The target was pyridoxine 5'-phosphate synthase from Solidesulfovibrio magneticus.

Target sequence: MPLLAVNVDHVATIRQARLAKSPDPVAAAALAELGGARAIIVHLREDRRHIGDRDVHVLRETIKTRLHLEMAATEEMLGIALKRKPDMVCLVPEKRQELTTEGGLGVAGREAELAAYVAKLAEAGIPTSLFIDPDPRQIEASKAVGAAYVELHTGAFADAATPAARQKELDRLLAAIPLAKSQGLGVNLGHGLDYDNIYAFKDTPGVSEYSIGHSIVARAVLTGMVEAVSTMCAIIDGFPD

Starting minibinder sequence: MHMFAHLVSKDEGTQDETAIALVEVGKTLVGNDPEKIIEYFKEELGDSENAKKVVEKIKKRLS

Predicted complex (target, then binder):
């Protein structure tokens, strides 16, 4: 069955709105693990607008599960990843030039640069996931650069304005999953998944992990982190391998 | 039964930061009574020397 990875960035967003100490993403991670999360995701942005260096350090030392570090492919972030040794790095775009028109990391056309970057992480025993569009060209490029996983961008599906557009984007994802698997890539899904649209994947095999942040934190504001996480875990627990 | 023993670090700086987080966890799980929070973590952090240090840091933050 697929695992739930909980992104706690927006807990830190709330903390930073007042430059306070609470809510603490370390506390949120402990409660998320109690709720059944199998990984904790944080995005350490170059500008530290929500997650800070302290958060990554303390999370590495305290979580029971896995630490997944989202970051841009920069020299600074490589140094941090090599020091903190997350269980996985997910490379995400942060600059406009790094984005595709659909919002994923543009891997096609940057294979040599990204392969060198991924190799440095792999030498340290850190597998890499690439946050990409559900597009065959990006999937093939992700294999070529030595990624262990892709995270297929579910945002176009989640944000679709009509049922027809939503079905079209869902069909793209459903085709992309077996394509990536056929190339030996692990497959994760993330961005914009919520308690309603997650059911579109109820019968979808081949997904290793659902990466969910905003909808879980938003629910947790109203119901608490343990309830929000355990409810999502219960939904995906019935999904196929 | 030590549900949060994994949060107990040997490093004192990490213990300080963990105590900040565990006060929030305690308030969430057992309410705002400092005595109930302290008793909860005496049980759930285990009984190591480092666990006792973390409990003392929690006590100080609740006082």
């Amino acid at each position: 069955m697929p695992l739930l990875a909980v992104n706690v960035d927006h807990v830190a967003t709330i903390r930073q709105a007042r430059l306070a100490k609470s809510p603490d993403p370390v506390a949120a991670a402990a409660l998320a693990e109690l709720g059944g999360a199998r990984a904790i995701i944080v995005h350490l942005r170059e500008d530290r607008r929500h997650i800070g260096d302290r958060d990554v350090h303390v999370l590495r030392e305290t979580i029971k599960t896995r630490l997944h570090l989202e970051m841009a492919a920069t020299e600074e972030m490589l140094g941090i990843a090599l020091k903190r040794k997350p269980d996985m790095v997910c490379l995400v775009p942060e600059k406009r030039q790094e984005l595709t028109t659909e919002g994923g990391l543009g891997v096609a056309g940057r294979e040599a640069e990204l392969a060198a970057y991924v190799a440095k992480l792999a030498e340290a025993g850190i597998p890499t996931s690439l946050f990409i569009d559900p597009d065959p060209r990006q999937i093939e490029a992700s294999k070529a650069v030595g990624a262990a996983y892709v995270e297929l961008h579910t945002g176009a599906f989640a944000d679709a304005a009509t049922p027809a557009a939503r079905q079209k984007e869902l069909d793209r994802l459903l085709a992309a999953i077996p394509l990536a698997k056929s190339q030996g890539l692990g497959v994760n899904l993330g961005h914009g998944l919520d308690y309603d649209n997650i059911y579109a994947f109820k019968d979808t095999p081949g997904v290793s992990e659902y990466s969910i942040g905003h909808s879980i934190v938003a629910r947790a504001v109203l119901t608490g982190m343990v309830e929000a996480v355990s409810t999502m875990c219960a939904i995906i627990d019935g999904f196929p391998d | 039964m030590h549900m949060f023993a994994h949060l107990v670090s040997k490093d004192e700086g990490t213990q300080d930061e963990t105590a900040i987080a565990l006060v929030e966890v305690g308030k969430t799980l057992v309410g705002n009574d400092p005595e109930k929070i302290i008793e909860y973590f005496k049980e759930e952090l285990g009984d190591s020397e480092n666990a006792k240090k973390v409990v003392e840091k929690i006590k100080k933050r609740l006082s």

All structures and outcomes described here were predicted by a model, and none was measured experimentally.

The first round combined H2K and M3F, and the variant's engagement with the target likely remained steady. Binder position 2 made no lasting contact as either histidine or lysine. In the same loop, M3 had rested against target L34, whereas F3 also reached target E33 and K64. Binder F4 and H6 gained contacts as well, but the wider footprint brought no predicted advantage, and the starting design remained the running best.

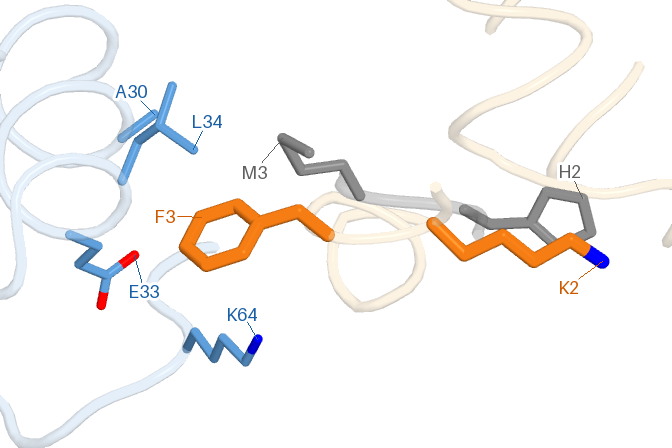
M3F and H2K beside target A30, E33, L34 and K64, with old side chains in gray, new ones in orange and target residues in blue. In every panel, a dashed line is a polar contact in that particular model; the description keeps to bonds found in a majority of the models.

The second round paired M3F with T14I, and this form was predicted to perform far better against the target than the running best. F3 again lay against target E33, L34 and K64. In the binder's first helix, T14 had touched only target E61, while I14 extended to H57 and V58. Isoleucine exchanges a hydroxyl for a larger nonpolar group, which plausibly suited this face of the target helix. Comparison with the first round pointed toward T14I, although it was not tested alone. Both replacements were carried forward.

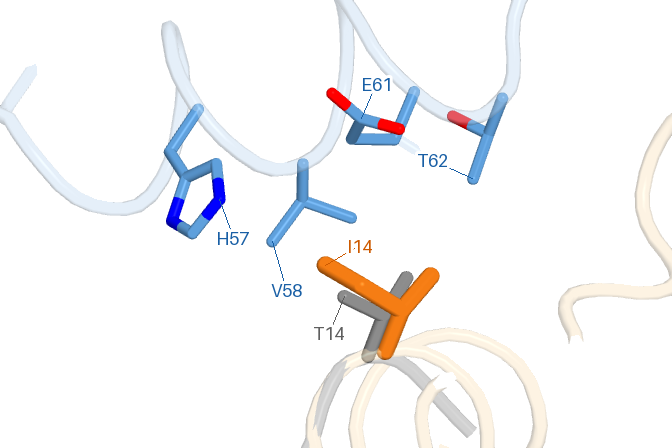
T14I beside target H57, V58, E61 and T62.

In the third round, F3N rendered the binder far less potent in its predicted binding. The ring had covered target E33, L34 and K64. Asparagine left L34 and formed hydrogen bonds with target E33 and the backbone of I63 and K64, and the whole binder shifted. These polar contacts apparently could not make up for an aromatic ring against leucine, and F3 was retained.

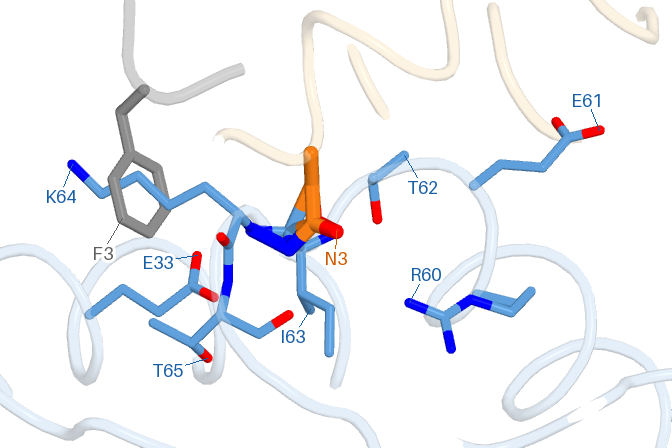
F3N near target E33 and R60 through T65, with the old binder superimposed on the new pose.

The fourth round introduced E24L and V25Y, and engagement with the target likely faded sharply. In the first helix, binder E24 had lain against target P23 and A27 and hydrogen-bonded to the backbone of D24, while binder V25 had met target A27 and L31. The variant could not be placed on the target with confidence. Loss of the hydrogen bond or crowding by tyrosine might have been responsible, and neither replacement was kept.

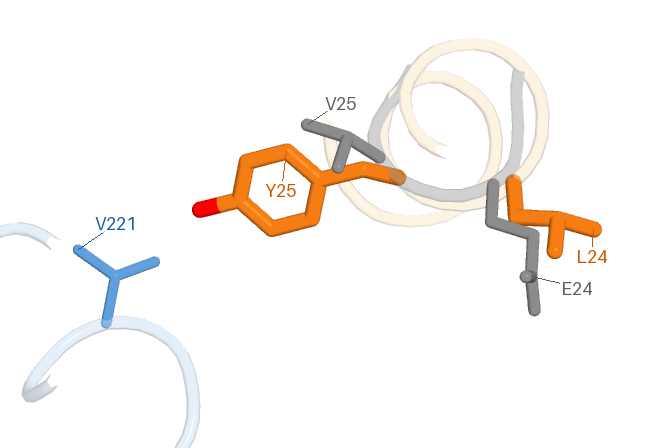
E24L and V25Y with target V221, the old binder overlaid on the new pose.

The F3K and H6P form of the fifth round was predicted to perform worse than the running best. K3 only grazed target L34 and K64, where phenylalanine had packed. P6 stayed against target K64 but lacked the histidine's contact with I63 and its hydrogen bond to the T62 backbone. Either change could have loosened the binder's loop, and both were discarded.

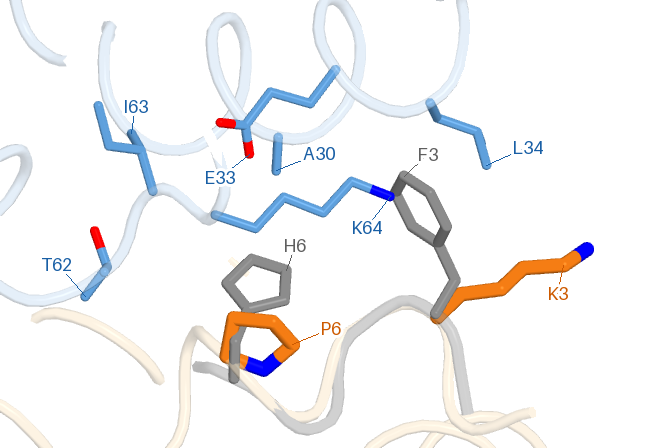
H6P and F3K among target A30, E33, L34, T62, I63 and K64.

In the sixth round, F4M and A21F made the binder less potent in modelled binding. Binder F4 had rested on target A30, whereas M4 merely brushed L34. In the first helix, F21 kept the alanine's contacts with target V26 and A27 and added T62. However, binder F3 left target E33 and K64, and binder H6 lost its hydrogen bond to T62. The disturbed loop may have outweighed the added packing, and the pair was dropped.

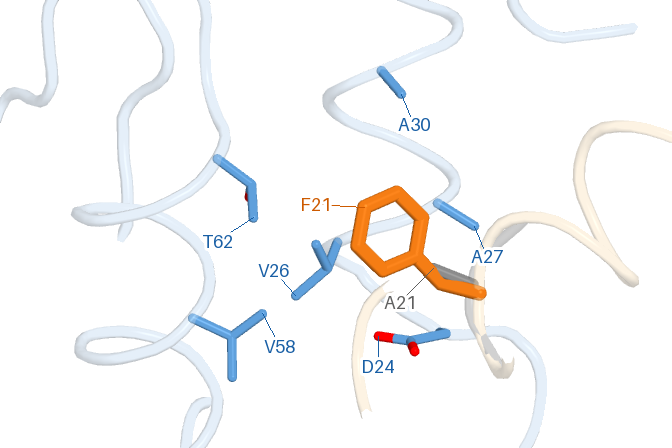
A21F among target D24, V26, A27, A30, V58 and T62.

With I14N and T28W in the seventh round, engagement likely fell steeply. Binder I14 had covered target H57, V58 and E61, and binder T28, farther along the same helix, had touched target L31. No reliable bound arrangement emerged for the variant. Asparagine removed nonpolar surface and tryptophan added considerable bulk, but their effects could not be separated. The running best was unchanged.

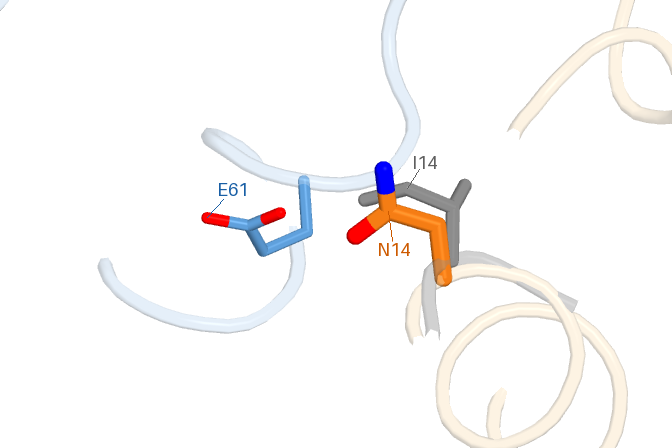
I14N near target E61, with the old binder superimposed on the new pose.

The eighth round combined A21M and V54I, and this form was predicted to outperform the running best. Where A21 had touched target V26 and A27, M21 also reached T62. Position 54, in the binder's third helix, had no stable target contact before or after. Binder F3 gained a backbone hydrogen bond to target K64, although binder F4, H6 and I14 gave up contacts with target A30, I63 and V58, respectively. Since F21 had also reached T62, that contact alone was no explanation. Flexible methionine may have filled the space more easily than a rigid ring, or I54 may have helped within the binder's fold. Both replacements were carried forward.

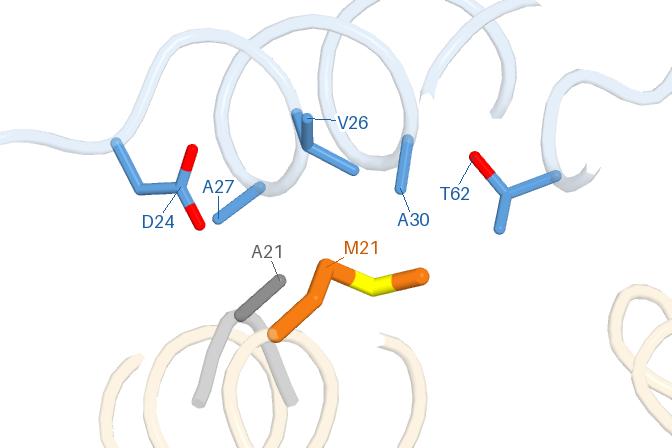
A21M among target D24, V26, A27, A30 and T62.

In the ninth round, H2K and V8I left the binder's predicted potency about the same. Histidine and lysine at position 2 each only skimmed target K64, and neither valine nor isoleucine at position 8 held a target contact. These loop positions seemed peripheral to the interface, and the replacements were not adopted.

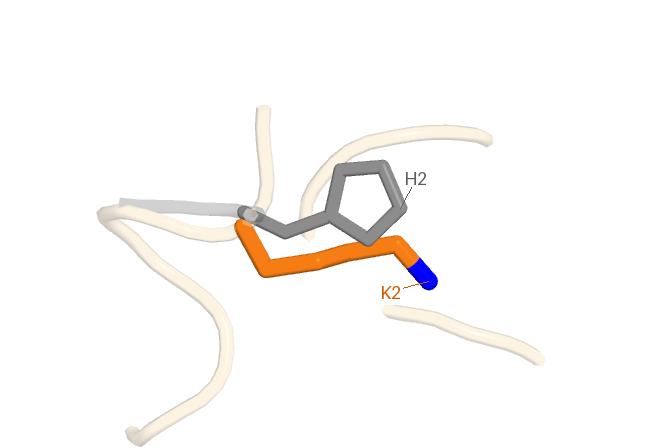
H2K, with no target residue close enough to be drawn.

The tenth round tested H6R alone, and engagement likely weakened greatly. Arginine still lay against target K64 but lost the histidine's hydrogen bond to the T62 backbone. Binder F3 also lost its packing and hydrogen bond with target K64, and binder M21 exchanged target T62 for A30. The compact histidine probably helped position the loop, a role for which a long, positively charged side chain beside a lysine seemed ill suited. H6 was retained.

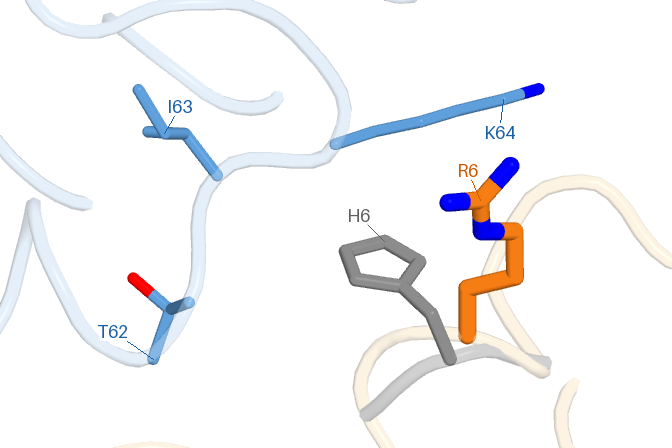
H6R beside target T62, I63 and K64.

The F3K and E17D form of the eleventh round was predicted to perform far worse than the running best. K3 gave up the phenylalanine's contacts with target E33 and K64 and scarcely reached L34. In the first helix, D17 preserved the glutamate's salt bridge with target R54 and its contact with V58. Binder H6 lost its hydrogen bond to target T62. The contacts thus implicated the loop, though a cost from the shorter acid could not be excluded. Neither replacement was kept.

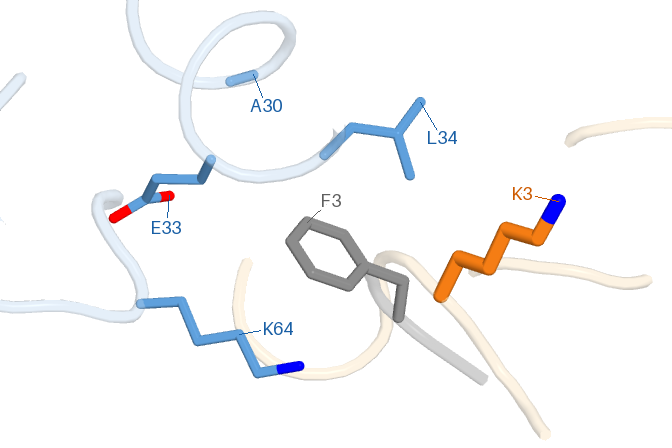
F3K beside target A30, E33, L34 and K64.

In the twelfth round, F3R and E24Q rendered the binder far less potent in computed binding. Of the phenylalanine's partners, R3 kept only target L34. Q24 removed a negative charge close to target D24 but made only glancing contact with A27, against which E24 had packed. Binder L7, I14 and V25 also parted from target T62, E61 and L31, respectively. Any relief of repulsion was apparently too small to offset the lost packing, and the pair was rejected.

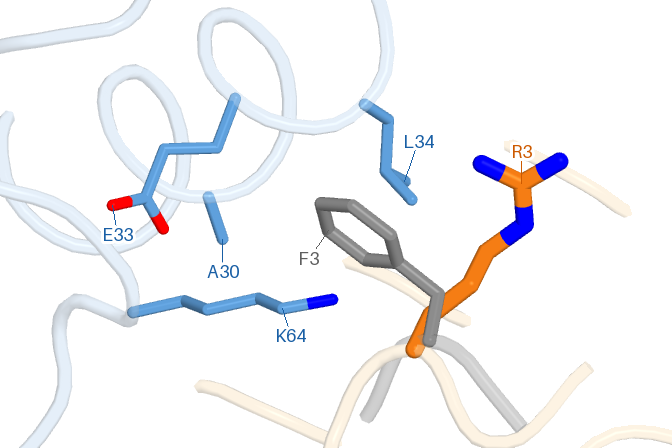
F3R beside target A30, E33, L34 and K64.

The thirteenth round brought L7N together with E17W, and engagement likely faded sharply. Binder L7 had rested on target T62 from the loop, while binder E17 had paired with target R54 and touched V58. The variant's position on the target was uncertain. Tryptophan could not supply the salt bridge, nor asparagine the leucine's nonpolar surface, so either might have contributed. Both were discarded.

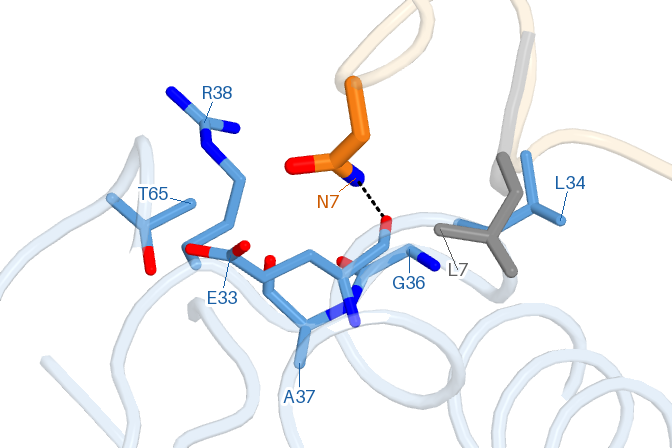
L7N near target E33, L34, G36, A37, R38 and T65, with the old binder overlaid on the new pose.

In the fourteenth round, the L7N and M21V form was predicted to fare far worse than the running best. N7 still touched target T62, but the shorter V21 no longer did, keeping only V26 and A27. Binder F3 also lost its hold on target K64. Reduced reach at position 21 and added polarity at position 7 were both plausible causes, and neither replacement was carried forward.

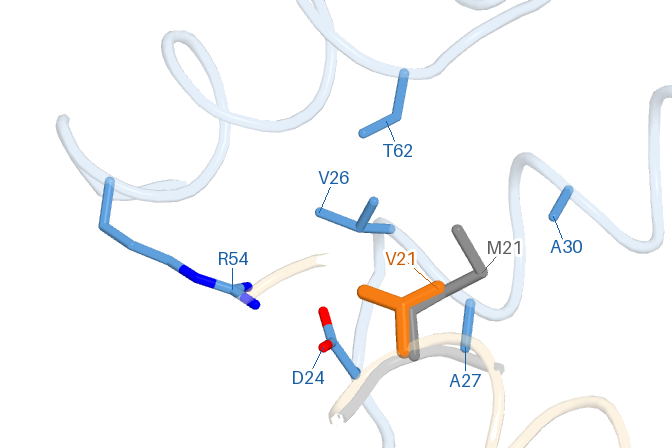
M21V among target D24, V26, A27, A30, R54 and T62.

L29Y, alone in the fifteenth round, made the binder far less potent in its predicted binding. From the first helix, leucine had nestled against target L31 and L34, whereas the tyrosine variant yielded no dependable placement. This nonpolar patch probably could not accommodate a longer, rigid side chain ending in a hydroxyl. L29 was retained.

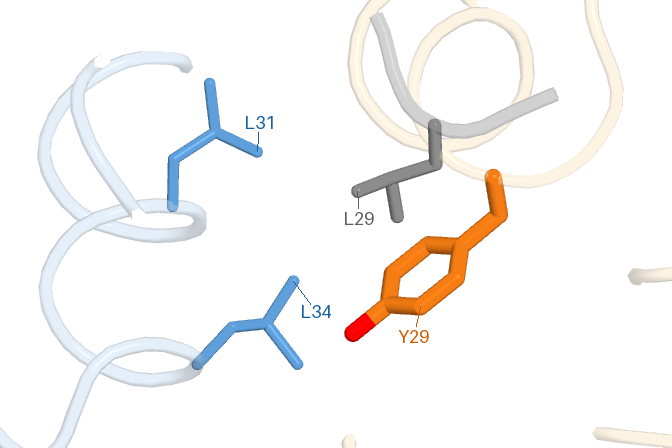
L29Y beside target L31 and L34.

With H6E and I14L in the sixteenth round, engagement likely declined greatly. E6 had no persistent target contact, losing both the histidine's hydrogen bond to T62 and its packing on K64, despite carrying a charge opposite to that lysine. Binder L14 touched target H57 and E61 just as I14 had. The contacts suggested H6E as the main cause without isolating it, and both replacements were dropped.

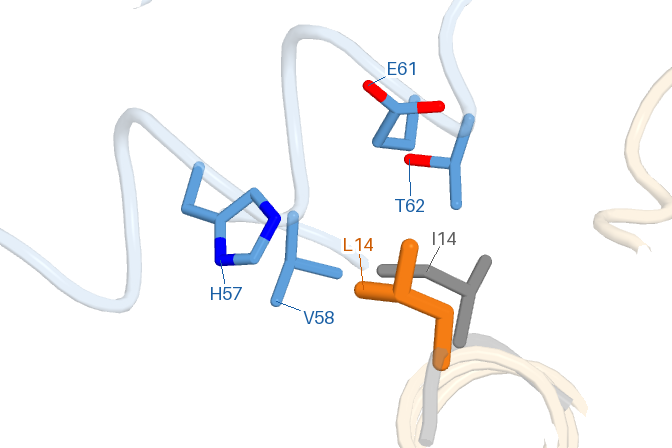
I14L beside target H57, V58, E61 and T62.

The G13E form of the seventeenth round was predicted to perform slightly better than the running best. G13, in the binder's first helix, had made no stable contact, and E13 only brushed target H57. So marginal a contact explained little, although glutamate favors a helix more than glycine does and may have steadied this segment. The replacement was kept.

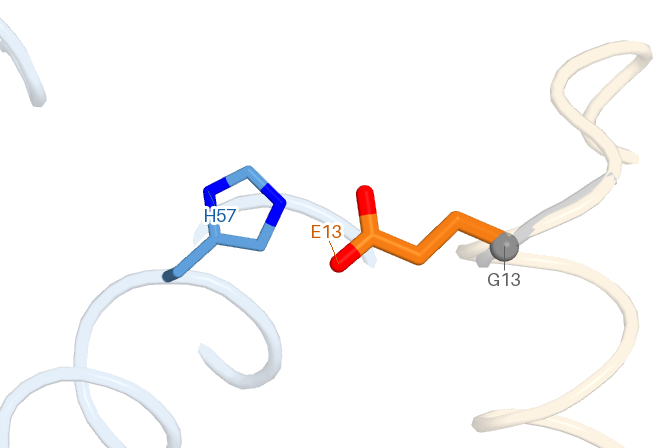
G13E beside target H57.

The best design overall therefore carried M3F, G13E, T14I, A21M and V54I. It ranked far above the starting design in predicted binding, and its interface was modelled with confidence.

Final sequence: MHFFAHLVSKDEEIQDETAIMLVEVGKTLVGNDPEKIIEYFKEELGDSENAKKIVEKIKKRLS

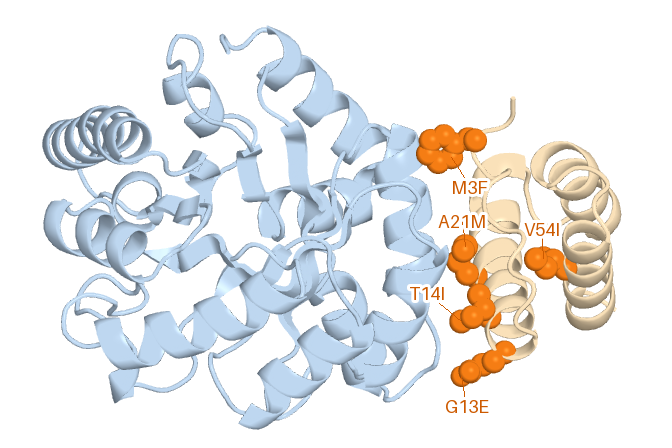
The whole final complex, with the target in pale blue, the binder in pale orange and the side chains that differ from the start as orange spheres.

Taken together, the predictions favored a binder that met this target with a loop and a largely nonpolar helix face. In the loop, they favored phenylalanine at position 3 against target E33, L34 and K64, and histidine at position 6 hydrogen-bonded to the target T62 backbone, with binder L7 also resting on T62. Along the helix, they favored medium-sized nonpolar side chains: I14 against target E61, M21 across target V26, A27 and T62, and L29 against target L31 and L34. The best design also kept binder V25 and T28 on target L31, the salt bridge from binder E17 to target R54, and the hydrogen bond from binder E24 to the target D24 backbone. Glutamate at binder position 13 offered a slight benefit.

The preferences at binder positions 3, 6 and 29 were the clearest, since single replacements there had large effects, while the other main contact positions were changed only in pairs. The predictions disfavored polar or charged side chains at position 3, arginine at position 6 and tyrosine at position 29. Less conclusively, they disfavored proline or glutamate at position 6 and bulky aromatic rings at positions 17, 21, 25 and 28. New hydrogen bonds or salt bridges did not rescue variants that had given up nonpolar packing.